Designing an antibody Fv against a HicB-like antitoxin

The target is a HicB-like antitoxin domain-containing protein from Desulfovibrionaceae: MKRPYPAILHTDDGTSYGVTIPDLPGCFTSGDTLDQALAAVQEAVEACLFDAGEAPQASPATDVLGMAEAEGGLLAFVEVDLSFLDQNLG

The starting Fv, numbered sequentially along its heavy (H:) and light (L:) chains: VH: QVQLQESGPGLVKPSETLSLTCTVSGYSISSNYAWGWIRQPPGKGLEWIGSIFHKSFKSYNPSLKTRVTISVDTSKNQFSLKLSSVTAADTAVYYCARSEFGTDVAEKKYRFVIDIWGQGTMVTVSS VL: QSALTQPPSASGSPGQSVTISCTGTSSDVRLGDNVSWYQQHPGKAPKLMIYEVSKRPSGVPDRFSGSKSGNTASLTVSGLQAEDEADYYCSSPKNIFRPVFGGGTKLTVL

All structures and binding changes here are computed predictions, not experimental observations.

1. Applied to the starting design, our first reference, H:K58→I is predicted to be very detrimental to binding. The CDR-H2 lysine hydrogen-bonds through its backbone to target S16 (unprefixed residues are always the target's), while the variant yields no reliable pose. Isoleucine has the same backbone groups, so that contact alone doesn't explain the loss.

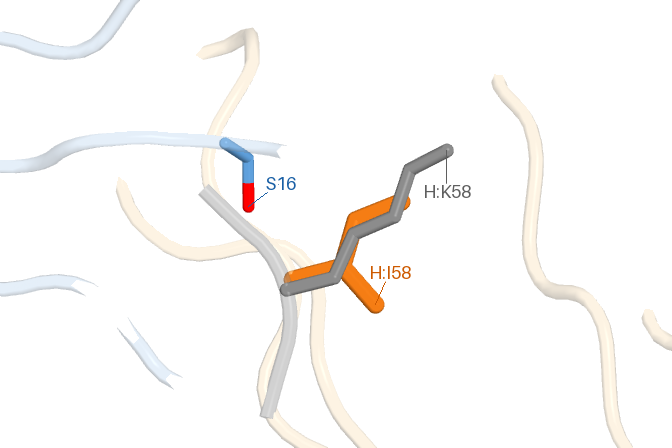
H:K58→I near S16, overlaid on the reference pose, with the old side chain gray, the new one orange and target residues blue. Here and below, any dashes link polar atoms that lie close in one sampled model; only those that persist from model to model count as bonds in the text.

2. Next to the reference, H:S59→N/H:D104→A/L:F97→Y is predicted to bind far worse. Originally H:S59 grazes D12, H:D104 rests on P25, and L:F97 lies against H10 and F28. The variant cannot be placed with confidence, and no single substitution can be blamed.

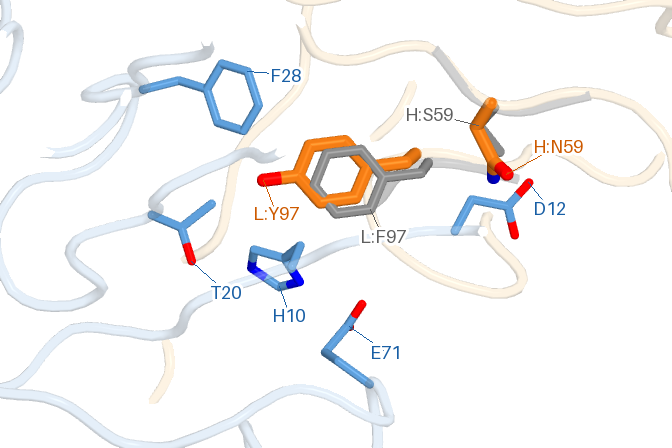
L:F97→Y and H:S59→N on the reference pose, with H10, D12 and F28.

3. Modeling suggests that, upon H:F101→L/H:Y110→A/L:F97→M, the binder loses affinity. H:L101 gives up the phenylalanine's contact with F28, L:M97 keeps F28 but loses H10, and H:A110 trades M67 and E71 for E69. The backbone hydrogen bond between H:V105 and P22 also goes. Removing these rings together probably costs more than the new contacts elsewhere repay.

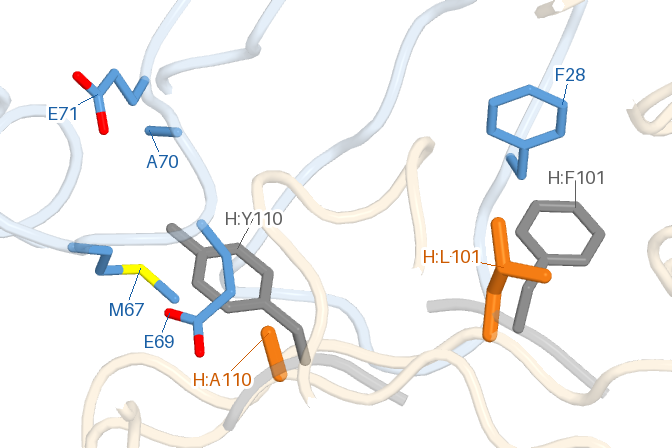
H:Y110→A and H:F101→L, with F28, M67, E69 and E71.

4. H:F57→Y is predicted to benefit binding. The CDR-H2 ring still lies against H10, T11, S16, Y17, G18 and F28, and the tyrosine adds a hydrogen bond to the backbone of D12. Its hydroxyl likely gains a polar anchor at no cost in packing. This variant becomes the reference.

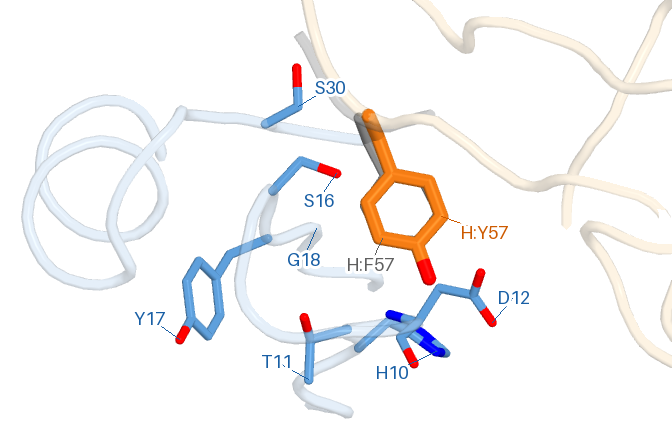
H:F57→Y among H10, T11, D12, S16, Y17 and G18.

5. Compared with that reference, H:H54→G is expected to bind better. The histidine leans on F28, whereas glycine only brushes F28 and S30, but neighboring H:K55 gains a backbone hydrogen bond to S30. Glycine's flexibility may let CDR-H2 settle against this target strand. The substitution is carried forward.

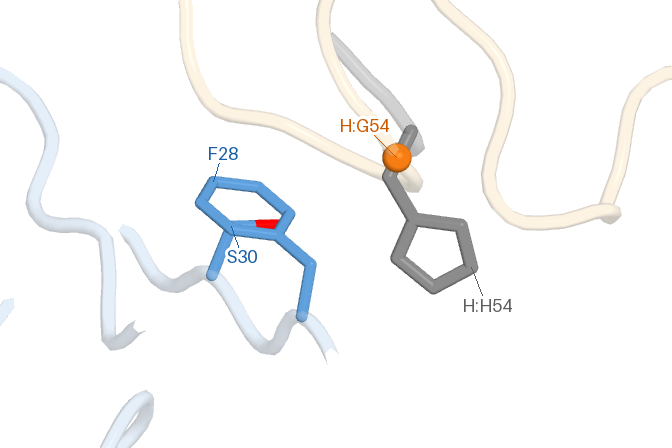
H:H54→G beside F28 and S30.

6. With H:Y110→R/L:I96→K, the modeled affinity falls. The arginine turns a glancing contact with E71 into a salt bridge and hydrogen-bonds to the A70 backbone, while the lysine reaches T11 and D12. However, H:T103 comes off P22 and L:F97 off F28. The added polar contacts apparently fail to make up for that packing.

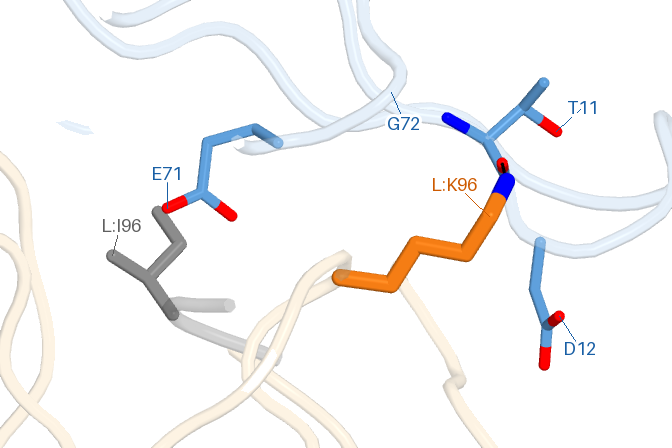
L:I96→K with T11, D12 and E71, the old binder overlaid on the new pose.

7. H:T103→S, in CDR-H3, is predicted to be about neutral. Serine stays on P22 and exchanges threonine's contact with M67 for a hydrogen bond to E71. Backbone hydrogen bonds from H:K55 to S30 and L:I96 to E71 disappear, so gains and losses may cancel. The reference stands.

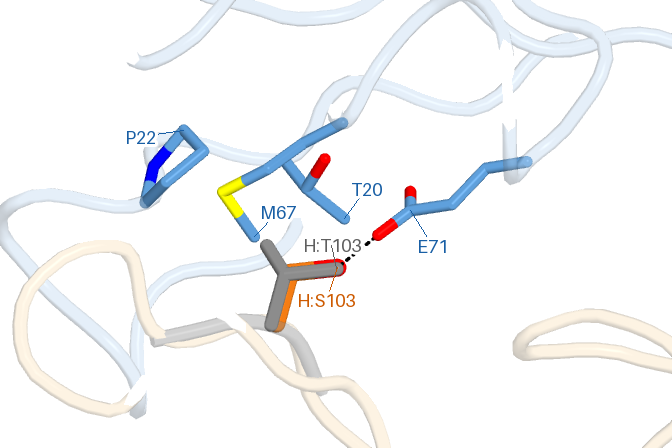
H:T103→S with P22, M67 and E71.

8. Against the same reference, H:T103→S/H:A106→R/H:F112→L is predicted to bind better. The serine again bonds to E71. H:R106 just reaches D23 and P56, where alanine had no stable contact, and neither residue at H:112 holds the target. Since the serine alone is neutral, the gain presumably needs at least one of its companions, perhaps the positive charge near D23. All three are kept.

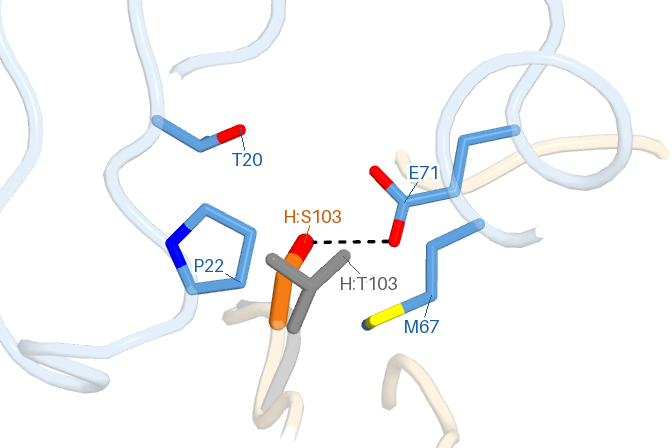
H:T103→S, as part of the triple substitution, with P22, M67 and E71.

9. Modeling suggests that the binder roughly retains its affinity upon H:D104→Y. Tyrosine rests on P25 just as aspartate does, while H:V105 loses touch with D63. This contact seems not to require a negative charge, nor to reward a ring. The aspartate stays.

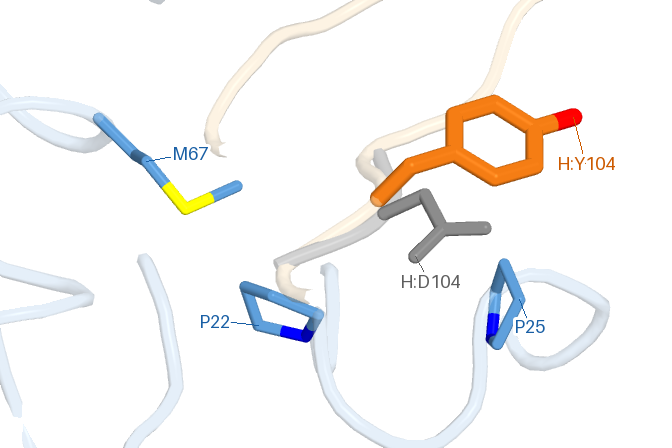
H:D104→Y near P22, P25 and M67.

10. H:Y57→K/H:V105→R is predicted to be highly detrimental, and no dependable pose emerges. In the reference, the tyrosine covers the patch around H10 and F28, and the valine nestles among P22, D23, S59, D63, V64 and M67. Long, charged side chains may fit these sites poorly, though their effects cannot be separated.

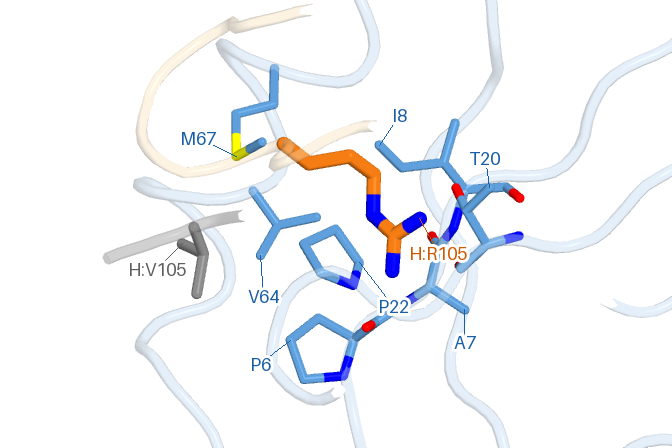
H:V105→R on the reference pose, near P22, V64 and M67.

11. Relative to the reference, H:S56→D/H:Y110→T is expected to bind much more weakly. Aspartate preserves serine's hydrogen bonds to S30 and G31 but brings a negative charge close to D32. Threonine contacts E69 instead of E71, and framework residue H:K65 loses its salt bridge to D13. Repulsion and lost packing could both contribute.

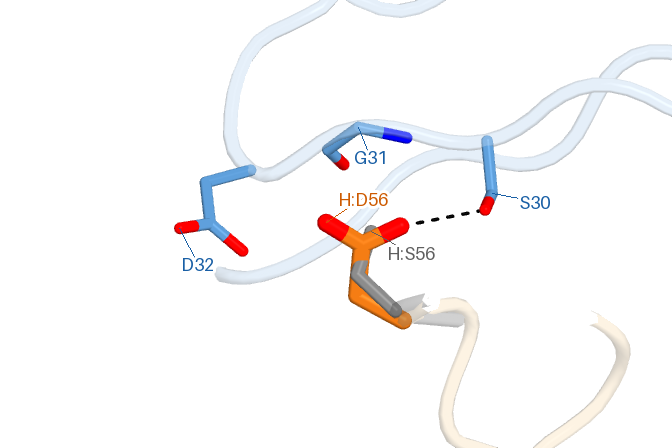
H:S56→D beside S30, G31 and D32.

12. Upon H:K55→S, the computed affinity is about unchanged. Serine hydrogen-bonds to S30, which lysine only skims. Such a bond may be worth little more than the bonds to water it replaces. The lysine remains.

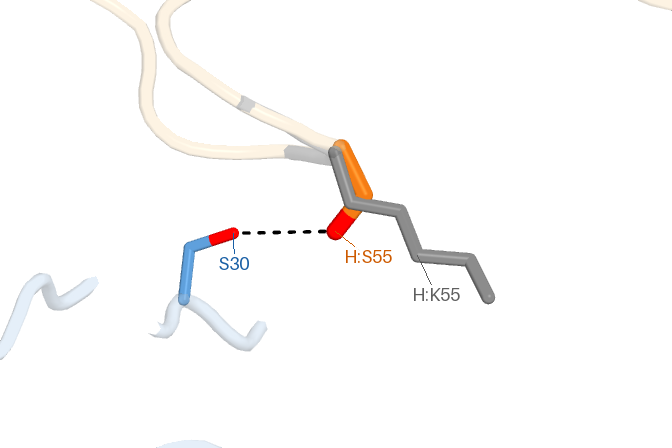
H:K55→S next to S30.

13. On its own, H:Y57→N is predicted to be severely detrimental. Of the tyrosine's broad footprint, asparagine keeps only F28, adding a hydrogen bond to its backbone. The pose shifts, and H:S56 loses its bonds to S30 and G31. The ring probably holds CDR-H2 in place.

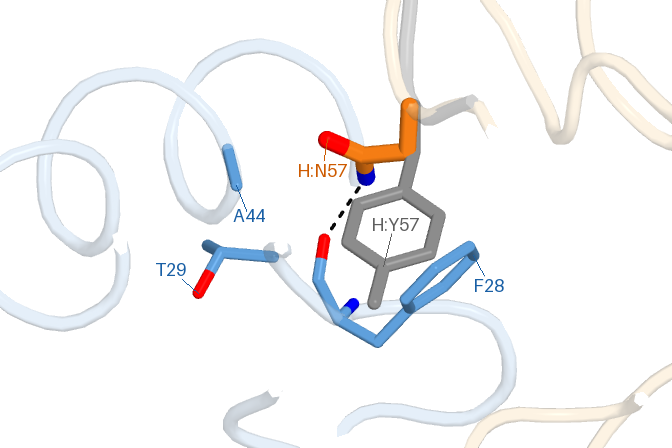
H:Y57→N with F28, T29 and A44, the old binder overlaid on the new pose.

14. Next to the reference, H:Y57→Q is predicted to bind far worse. Glutamine is longer than asparagine but also rests only on F28, with a shifted pose and the same H:S56 bonds broken. A flexible amide seems a poor stand-in for a flat aromatic surface.

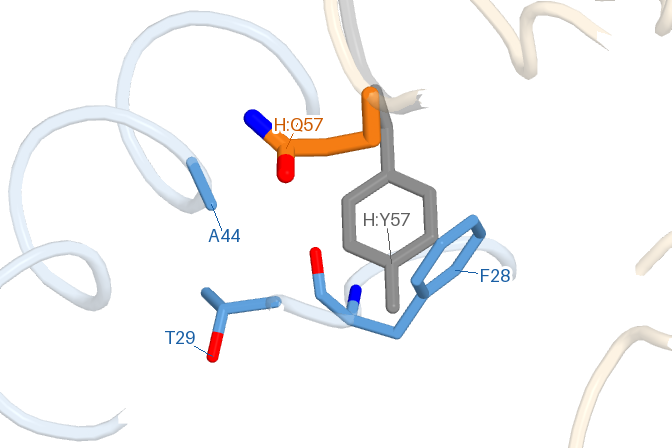
H:Y57→Q with F28, T29 and A44, the old binder overlaid on the new pose.

15. Modeling suggests that H:Y60→L/H:K109→D gains affinity. Before and after, H:60 only grazes D12 and H:109 only grazes M67, and H:V105 actually loses contact with S59 and D63. The contacts don't account for the improvement. Both substitutions enter the reference.

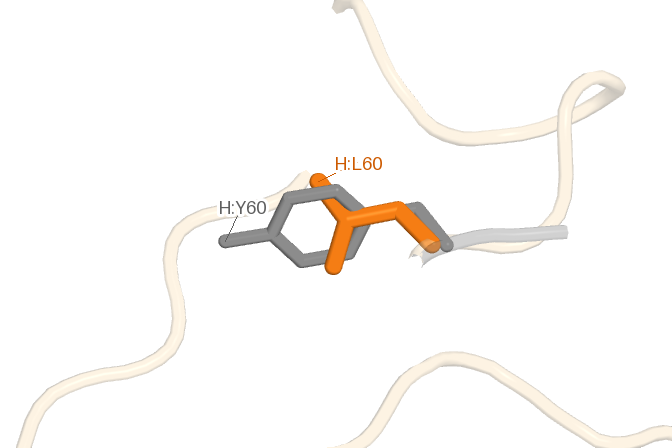
H:Y60→L, with no target residue close enough to draw.

16. H:V105→L is predicted to be detrimental. Leucine stays on P22 but moves from D23 and M67 to D63 and V64, and valine's backbone-to-backbone hydrogen bond with P22 is lost. H:Y110 also leaves A70. The longer side chain may push CDR-H3 out of position, so valine stays.

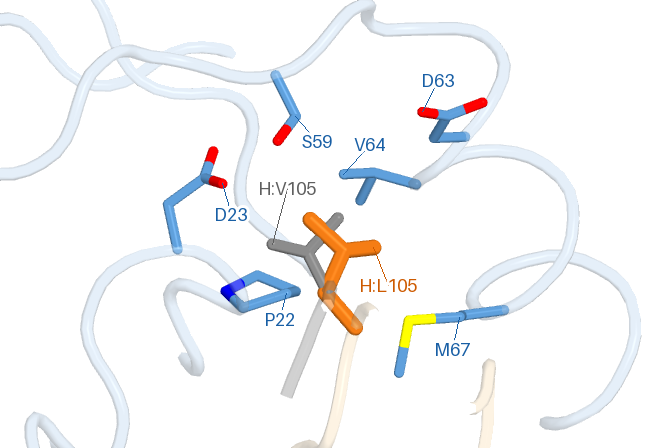
H:V105→L among P22, D23, D63, V64 and M67.

17. Compared with the reference, H:L60→W/H:D104→T is expected to bind far worse. H:W60 gains a backbone hydrogen bond to D12, but threonine has only a faint hold on P25. The H:K65 salt bridge to D13, the H:S103 bond to E71 and the H:Y110 contact with A70 all vanish. Either substitution could be responsible, and neither is kept.

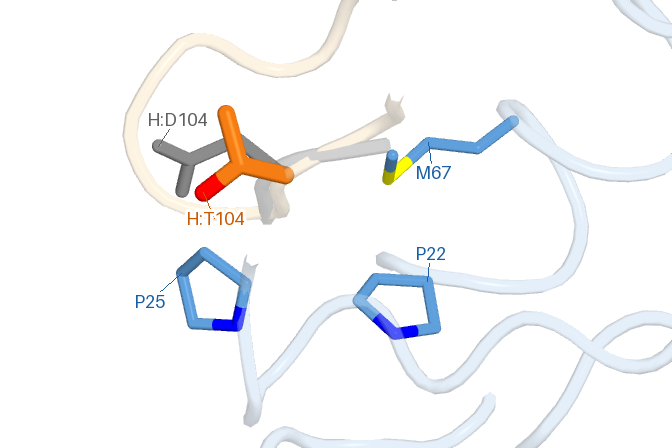
H:D104→T near P22, P25 and M67.

The best design overall is variant 15, which carries H:H54→G/H:F57→Y/H:Y60→L/H:T103→S/H:A106→R/H:K109→D/H:F112→L. It has a confidently modeled interface and is predicted to bind far better than the start.

Its sequence is: VH: QVQLQESGPGLVKPSETLSLTCTVSGYSISSNYAWGWIRQPPGKGLEWIGSIFGKSYKSLNPSLKTRVTISVDTSKNQFSLKLSSVTAADTAVYYCARSEFGSDVREKDYRLVIDIWGQGTMVTVSS VL: QSALTQPPSASGSPGQSVTISCTGTSSDVRLGDNVSWYQQHPGKAPKLMIYEVSKRPSGVPDRFSGSKSGNTASLTVSGLQAEDEADYYCSSPKNIFRPVFGGGTKLTVL

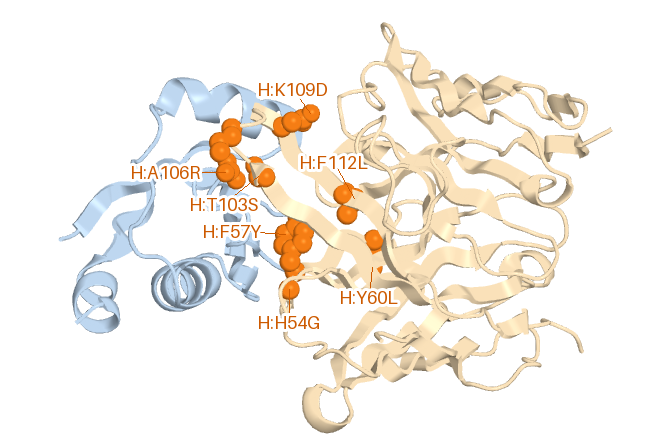
The final complex, with the target pale blue, the binder pale orange and the substituted side chains as orange spheres.

So what does this target want? Most clearly, the predictions favor an aromatic ring at H:57, spanning H10, G18 and F28, with tyrosine preferred and able to reach the D12 backbone. Around it, they favor glycine at H:54, lysine at H:58 and a serine at H:56 that bonds to S30 and G31. In CDR-H3, they favor a compact valine at H:105, packed against P22, D23 and M67 with its backbone bonded to P22.

The best model also surrounds F28 with H:F53, H:F101 and L:F97, sets H:Y110 against A70 and E71, and pairs H:K65 with D12 and D13. These look worth preserving, though none was changed in isolation. There is some freedom at H:55 (lysine or serine), H:103 (threonine or serine) and H:104 (aspartate or tyrosine).

The predictions argue against amides at H:57, isoleucine at H:58 and leucine at H:105. Less certainly, because the evidence comes from combined substitutions, they discourage a negative charge beside D32 and giving up aromatic packing for extra polar contacts.